Single substitutions in a minibinder against Holotrichia OBP4

The target was OBP4, an odorant binding protein from Holotrichia, and the binder was a helical miniprotein of 66 residues.

Target sequence: MTMFLYFLIVNIFLVETTQGAMTNAQIEATQRMIRRTCKSKMKITSDDELDGMLNGKWDNLSPATLCYLHCCVKMIKMVTGDGHVDYDSNVKQINNLPEPKRHPLTDSLNNCKDAGKSLTDKCEIAHEICKCFYFSNPGAYIIP

Starting binder sequence: PPFSISRDETLPQLMERLGDLAQDFELQLEEIEKGDPNDPAAQAKFAKMEADFDEMMELLEQALDQ

Folding the sequences together gives this model.
Amino acid sequence: MTMFLYFLIVNIFLVETTQGAMTNAQIEATQRMIRRTCKSKMKITSDDELDGMLNGKWDNLSPATLCYLHCCVKMIKMVTGDGHVDYDSNVKQINNLPEPKRHPLTDSLNNCKDAGKSLTDKCEIAHEICKCFYFSNPGAYIIP
Amino acid sequence: PPFSISRDETLPQLMERLGDLAQDFELQLEEIEKGDPNDPAAQAKFAKMEADFDEMMELLEQALDQ
């Protein structure tokens, strides 16, 4: 294996795009790791409900899918230990993203910072948070 | 303190580590899925995987903040 090729590919990305932001390849790799890990933890074997959410289907989700969402937002550091939105952490995570995503996701954060505030179950809170982010801007939604 | 691993990880090194971590995750998850994910050994592996993910994201953030 050639380390030179890896160095060359990374340097091209640095020169062309990044000003303190993750590349699309890094985001995609991160999203795959999160989905695979959280599916395994929640014993989810089908992608139907997960893909359904990405297509706007947020009602009648199984309890396992709700806990999958909590697993995801915890790994992304979107929530505090009690499962509610961690505003400052969200700002920090959004700033790692490429510019086209920063404003839409910041707007979503401001719209959704109180989602699920009256709930105590972490999986149900995660459902409200993610649903709110999705409908705030489906095109910017990043939870895998 | 002699070794600093504050040796700046270059972005190529970080990309290589991310690739290695993703491959390691797939292998560990395949093994966990052969058994019971509620088993204490599986739970320990999930915890380590999450800690490794957190560390990788922190290193990436530090490289981006330069």

The starting site centered on a target helix that presented nonpolar surface at T30, M33 and I34, followed by the polar R36, T37, S40 and K41. Target residues G20 to M22, K92 and N96 lay toward one end, and K43 at the other. The binder engaged this surface with helices 2 and 3 and the loop between them. All structures were models, and all binding outcomes were predicted from them rather than measured. Each mutant was compared with the template, the best design up to that point.

(1) M57L replaced a methionine in binder helix 3 that rested against target M22 and T30. The mutant was inferior by the score and was not kept. L57 lost both contacts and only grazed target M75, although binder D54 gained a salt bridge to target K77. The shorter, branched leucine probably could not match the reach of methionine.

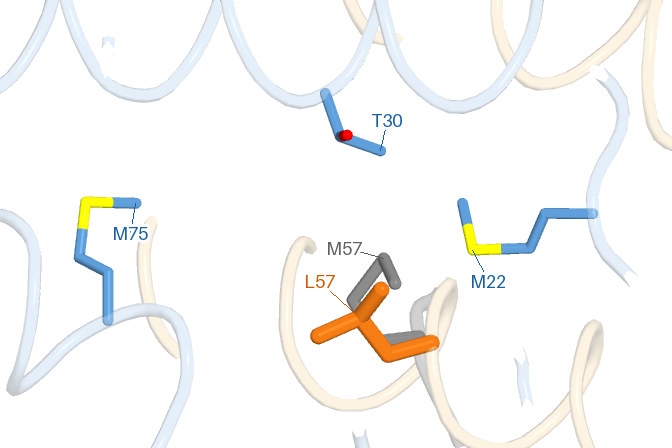
M57L with target M22, T30 and M75; in the close-ups, the old side chain is gray, the new one orange and target residues blue. Dashes in these pictures mark polar contacts in a single prediction; some don't hold up in repeat predictions, and the text doesn't count them.

(2) P37F changed the binder's loop proline, which lay against target K43. The calculation strongly disfavored it. The mutant could not be placed on the target with confidence, so its contacts were unknown. Losing the backbone restraint of proline may have loosened the loop, and the bulky ring may have been hard to accommodate.

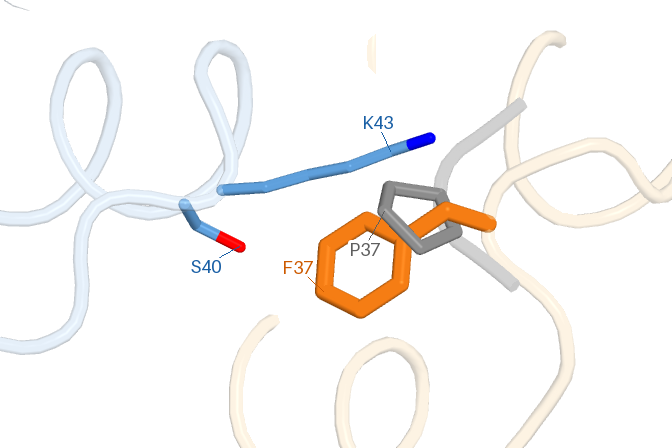
P37F with target S40 and K43.

(3) L64Q altered a leucine near the end of binder helix 3 that contacted target G20, A21, M22 and N96. This mutant was far inferior by the score. The binder shifted, and Q64 hydrogen-bonded to the G20 backbone and touched N96 but left A21 and M22. Binder M57 also lost M22, while helix 2 traded some contacts for others. A polar amide was apparently a poor replacement for nonpolar packing here.

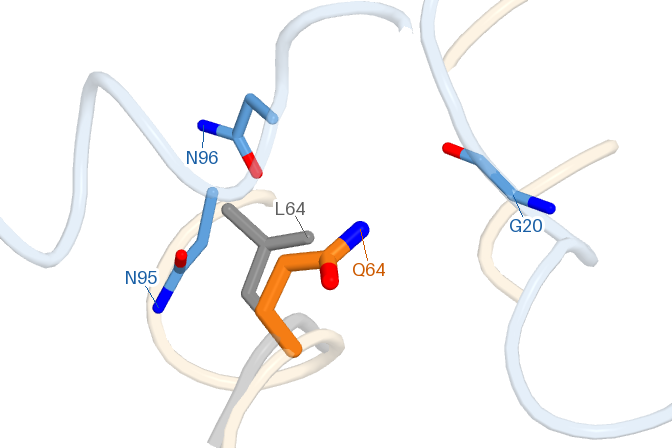
L64Q with target G20, N95 and N96, the old binder laid onto the new pose.

(4) F46P replaced a phenylalanine in binder helix 3 that packed against target S40 and K41. It was heavily disfavored by the calculation, and no reliable pose emerged. Proline removed the aromatic ring and cannot donate a backbone hydrogen bond, so both the contact and the helix probably suffered.

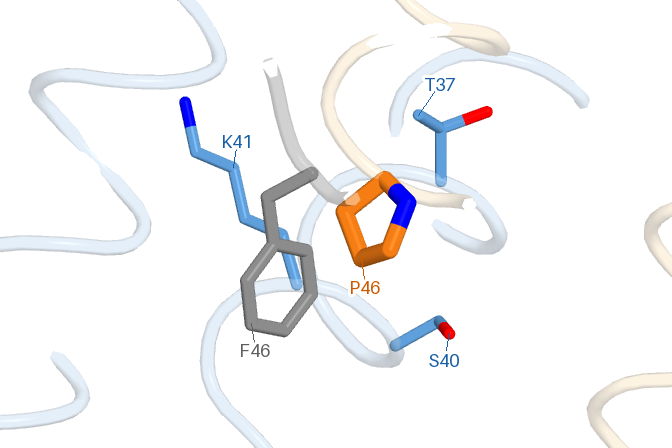
F46P with target T37, S40 and K41.

(5) E26D shortened a glutamate in binder helix 2 that packed against target R36 and formed a salt bridge with it. The score was essentially unchanged, and the template was retained. D26 kept the salt bridge without the packing, which suggested that charge mattered more than length at this position.

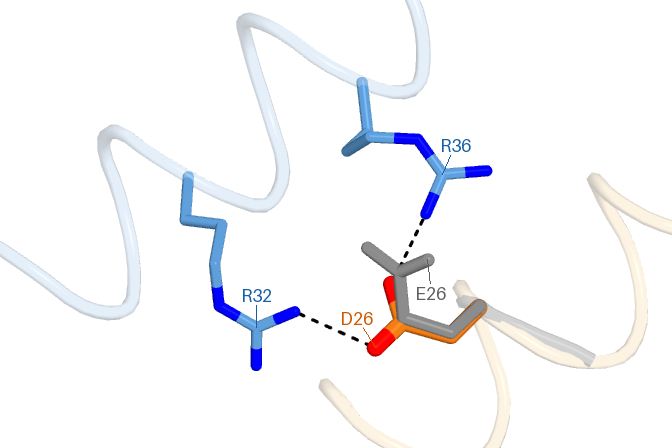
E26D with target R32 and R36.

(6) L64V returned to the binder leucine that met target G20, A21, M22 and N96. The calculation disfavored the substitution. V64 still touched G20 and A21 but no longer reached M22 or N96. Together with L64Q, this implied that the site needed a side chain both nonpolar and long enough to span it.

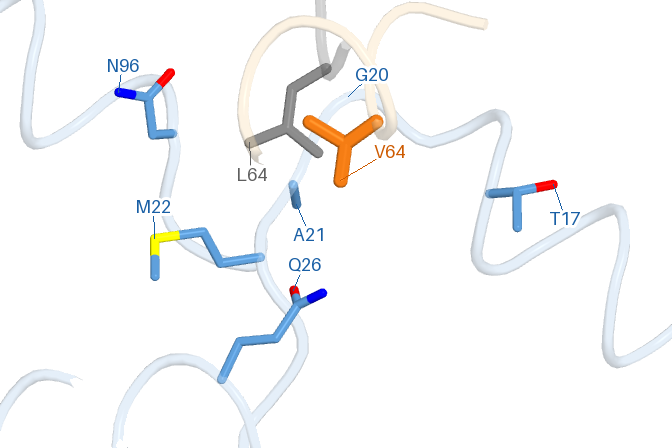
L64V with target T17, G20, A21, M22, Q26 and N96.

(7) G19I added a side chain in binder helix 2, where the glycine had no persistent contact with the target. The mutant was superior by the score and became the template. I19 had no persistent contact either, so direct packing did not explain the gain. Glycine is a poor helix former, and replacing it may have steadied helix 2.

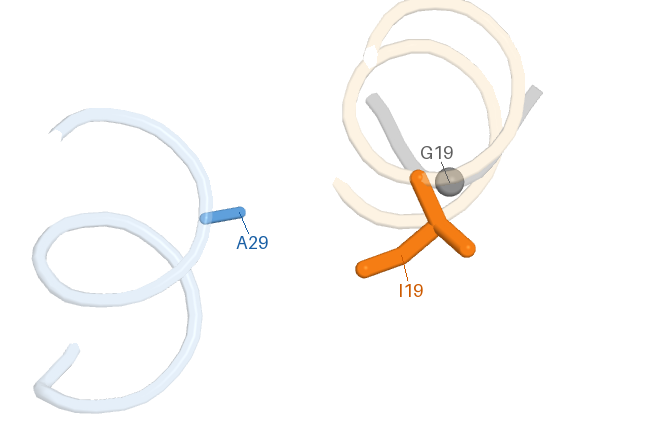
G19I with target A29.

(8) F25Y, made on the G19I template, added a hydroxyl to a ring in binder helix 2 that lay on target M33. By the score, it was far inferior. Y25 still packed against M33, so the contacts offered no explanation. One possibility was that the hydroxyl sat in nonpolar surroundings without a hydrogen-bond partner.

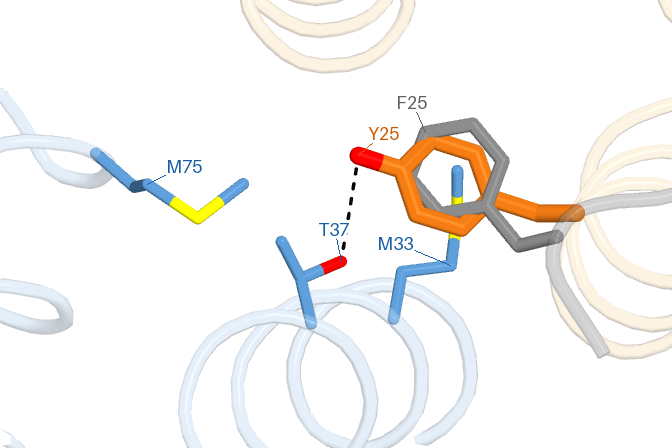
F25Y with target M33, T37 and M75.

(9) L64M again replaced the binder leucine contacting target G20, A21, M22 and N96. The calculation rated mutant and template about equally, and leucine stayed. M64 preserved all of these contacts, although binder L18 lost target M33. Methionine evidently supplied both the reach that valine lacked and the nonpolar character that glutamine lacked.

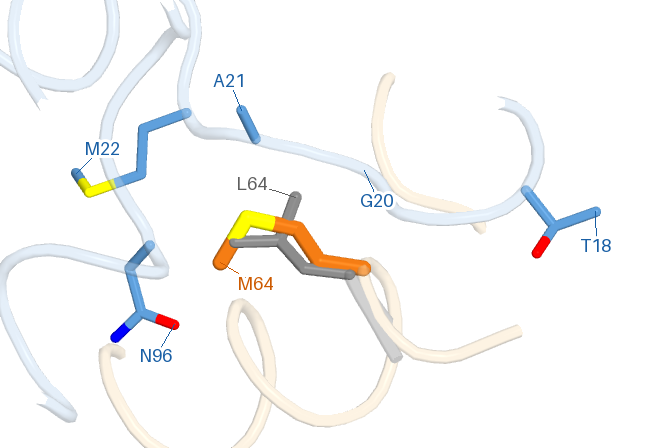
L64M with target T18, G20, A21, M22 and N96.

(10) M15Q changed a methionine in binder helix 2 that touched target A25 and Q26. The score barely moved, and the substitution was not adopted. Q15 lost A25 but packed against Q26 and hydrogen-bonded to it. With a polar partner available, the new bond may have offset the lost packing.

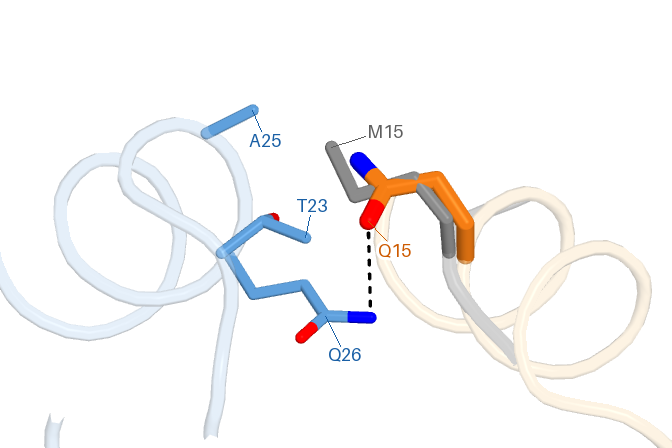
M15Q with target T23, A25 and Q26.

(11) I32Y enlarged an isoleucine in binder helix 2 that only brushed target S40. The calculation weighed heavily against it. Y32 made equally little contact, but the packing changed elsewhere: binder L18 lost target A29 and M33, which were picked up by binder A22 and M56, respectively. The large ring may have disturbed the fit between the binder's own helices.

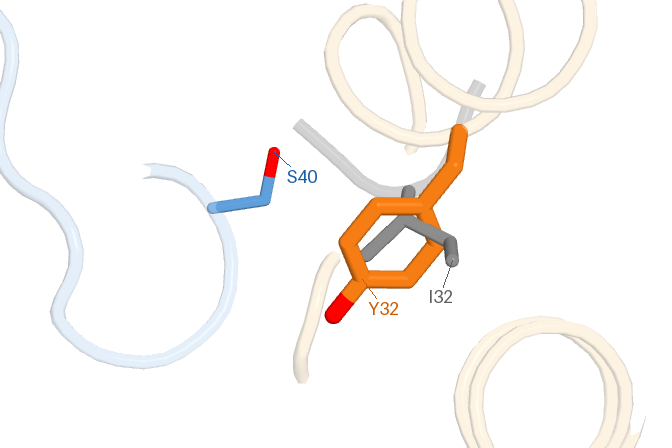
I32Y with target S40.

(12) E33M replaced a glutamate in binder helix 2 that formed a salt bridge with target R36 and both packed against and hydrogen-bonded to S40. The mutant proved far inferior by the score, and its position on the target was uncertain. Methionine offered similar length but no carboxylate, so the lost polar interactions were the likely cause.

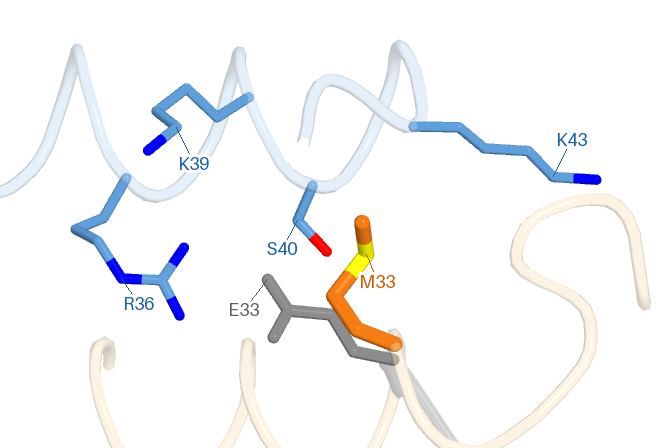
E33M with target R36, K39, S40 and K43, the mutant laid onto the earlier design's pose.

(13) F46M put a flexible chain in place of the binder ring that covered target S40 and K41. It was strongly disfavored by the calculation. M46 retained only K41, and binder L18 and L21 lost target M33, with new contacts elsewhere failing to compensate. Because methionine suits helices, the result suggested that the phenyl ring itself mattered, beyond any helix disruption by proline.

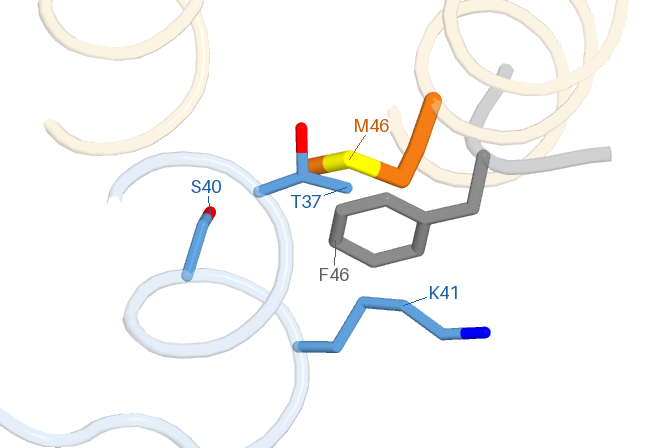
F46M with target T37, S40 and K41.

(14) P37Q exchanged the binder's loop proline, adjacent to target K43, for glutamine. The mutant was inferior by the score. Q37 still touched K43 and binder N38 gained a hydrogen bond to it, but binder D36 lost its salt bridge to that lysine. As with P37F, proline may have been needed to hold the loop in shape.

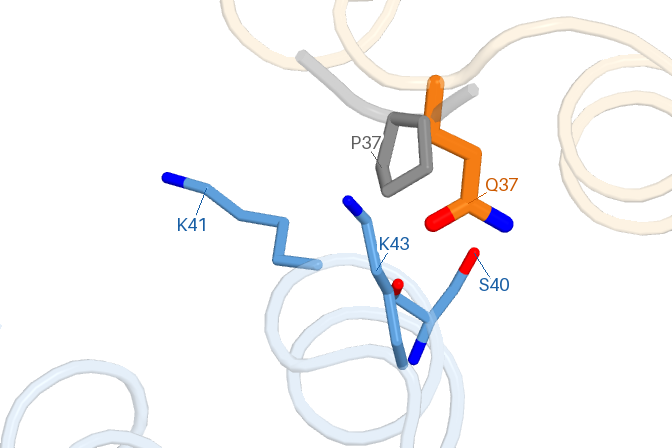
P37Q with target S40, K41 and K43.

(15) E61Q removed the charge from a glutamate in binder helix 3 that lay against target K92 and formed a salt bridge with it. The calculation showed no clear preference, so glutamate remained. Q61 kept the packing and hydrogen-bonded to target N96. This salt bridge appeared replaceable by a neutral polar contact.

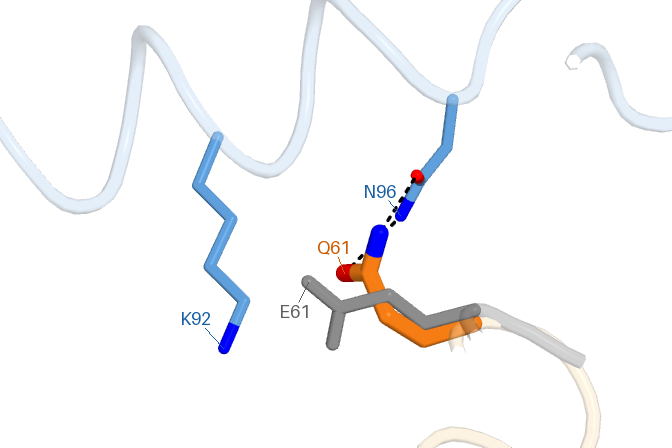
E61Q with target K92 and N96.

(16) F46W enlarged the binder ring that rested on target S40 and K41. The score placed it far below the template. W46 kept both contacts, but the binder shifted: its M15 and L18 left target Q26, and M15 reached target L14. The larger indole probably fitted only by displacing the binder, which pointed to a need for the particular size and shape of phenylalanine.

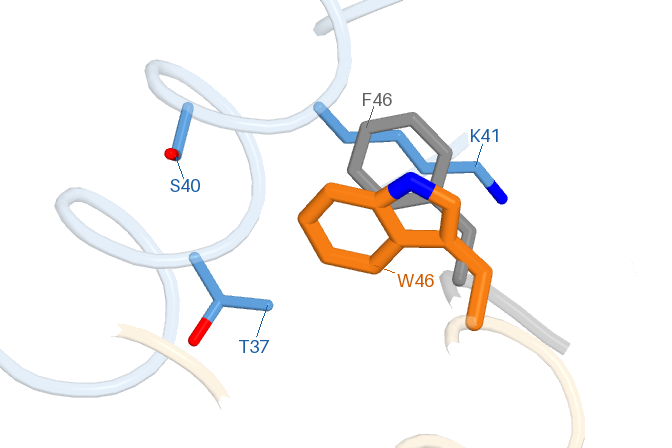
F46W with target T37, S40 and K41.

(17) G35M replaced a glycine in the binder loop that made no lasting contact with the target. The calculation favored this mutant, and it became the template. M35 made no lasting contact either, but the pose shifted. Binder I19 gained target L14, P37 gained target K41, and I32 formed a backbone hydrogen bond with target S40, while binder M15 and L18 left target Q26. The effect was presumably indirect, perhaps through a less flexible loop.

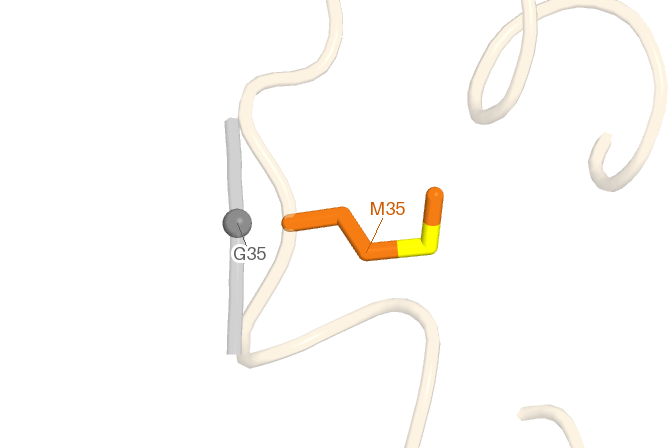
G35M, with the old binder laid onto the new pose and no target residue close enough to be drawn.

The best design overall carried G19I and G35M. It was far superior to the starting design by the score, and its interface was predicted with confidence.

Final binder sequence: PPFSISRDETLPQLMERLIDLAQDFELQLEEIEKMDPNDPAAQAKFAKMEADFDEMMELLEQALDQ

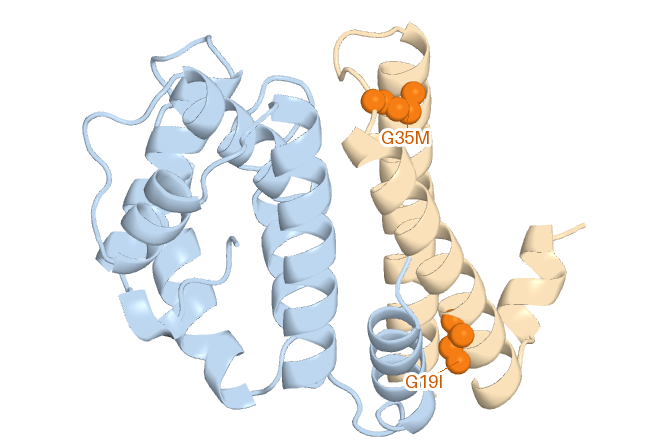
The final complex, with the target pale blue, the binder pale orange and side chains that differ from the start as orange spheres.

In the final model, binder helix 2 also lay along the target's N-terminus, with M15 and L18 on target F13, I19 on L14, Q23 on Y6, E26 on I9 and L27 on M1. These contacts warranted caution, because that hydrophobic stretch resembles a signal peptide and may be absent from the mature protein.

For this target, the predictions favored a closely fitted nonpolar face: phenylalanine at binder position 25 against target M33, phenylalanine at 46 against T37, S40 and K41, methionine at 57 against M22, and leucine or methionine at 64 against G20 to M22 and N96. Binder F53 covered target T30, M33, I34 and M75 but was never varied. Around this face, they favored glutamate at binder position 33 and either acid at 26, both paired with target R36, and proline at 37 beside K43. Glutamine was tolerated at 61 and, in the earlier pose, at 15. The predictions also preferred isoleucine at 19 and methionine at 35 to glycine, probably for their effect on the binder's own conformation. They argued against shortening the side chain at 57 or 64, adding polarity at 25 or 64, placing tyrosine at 32, removing the acid at 33, and replacing P37 or F46.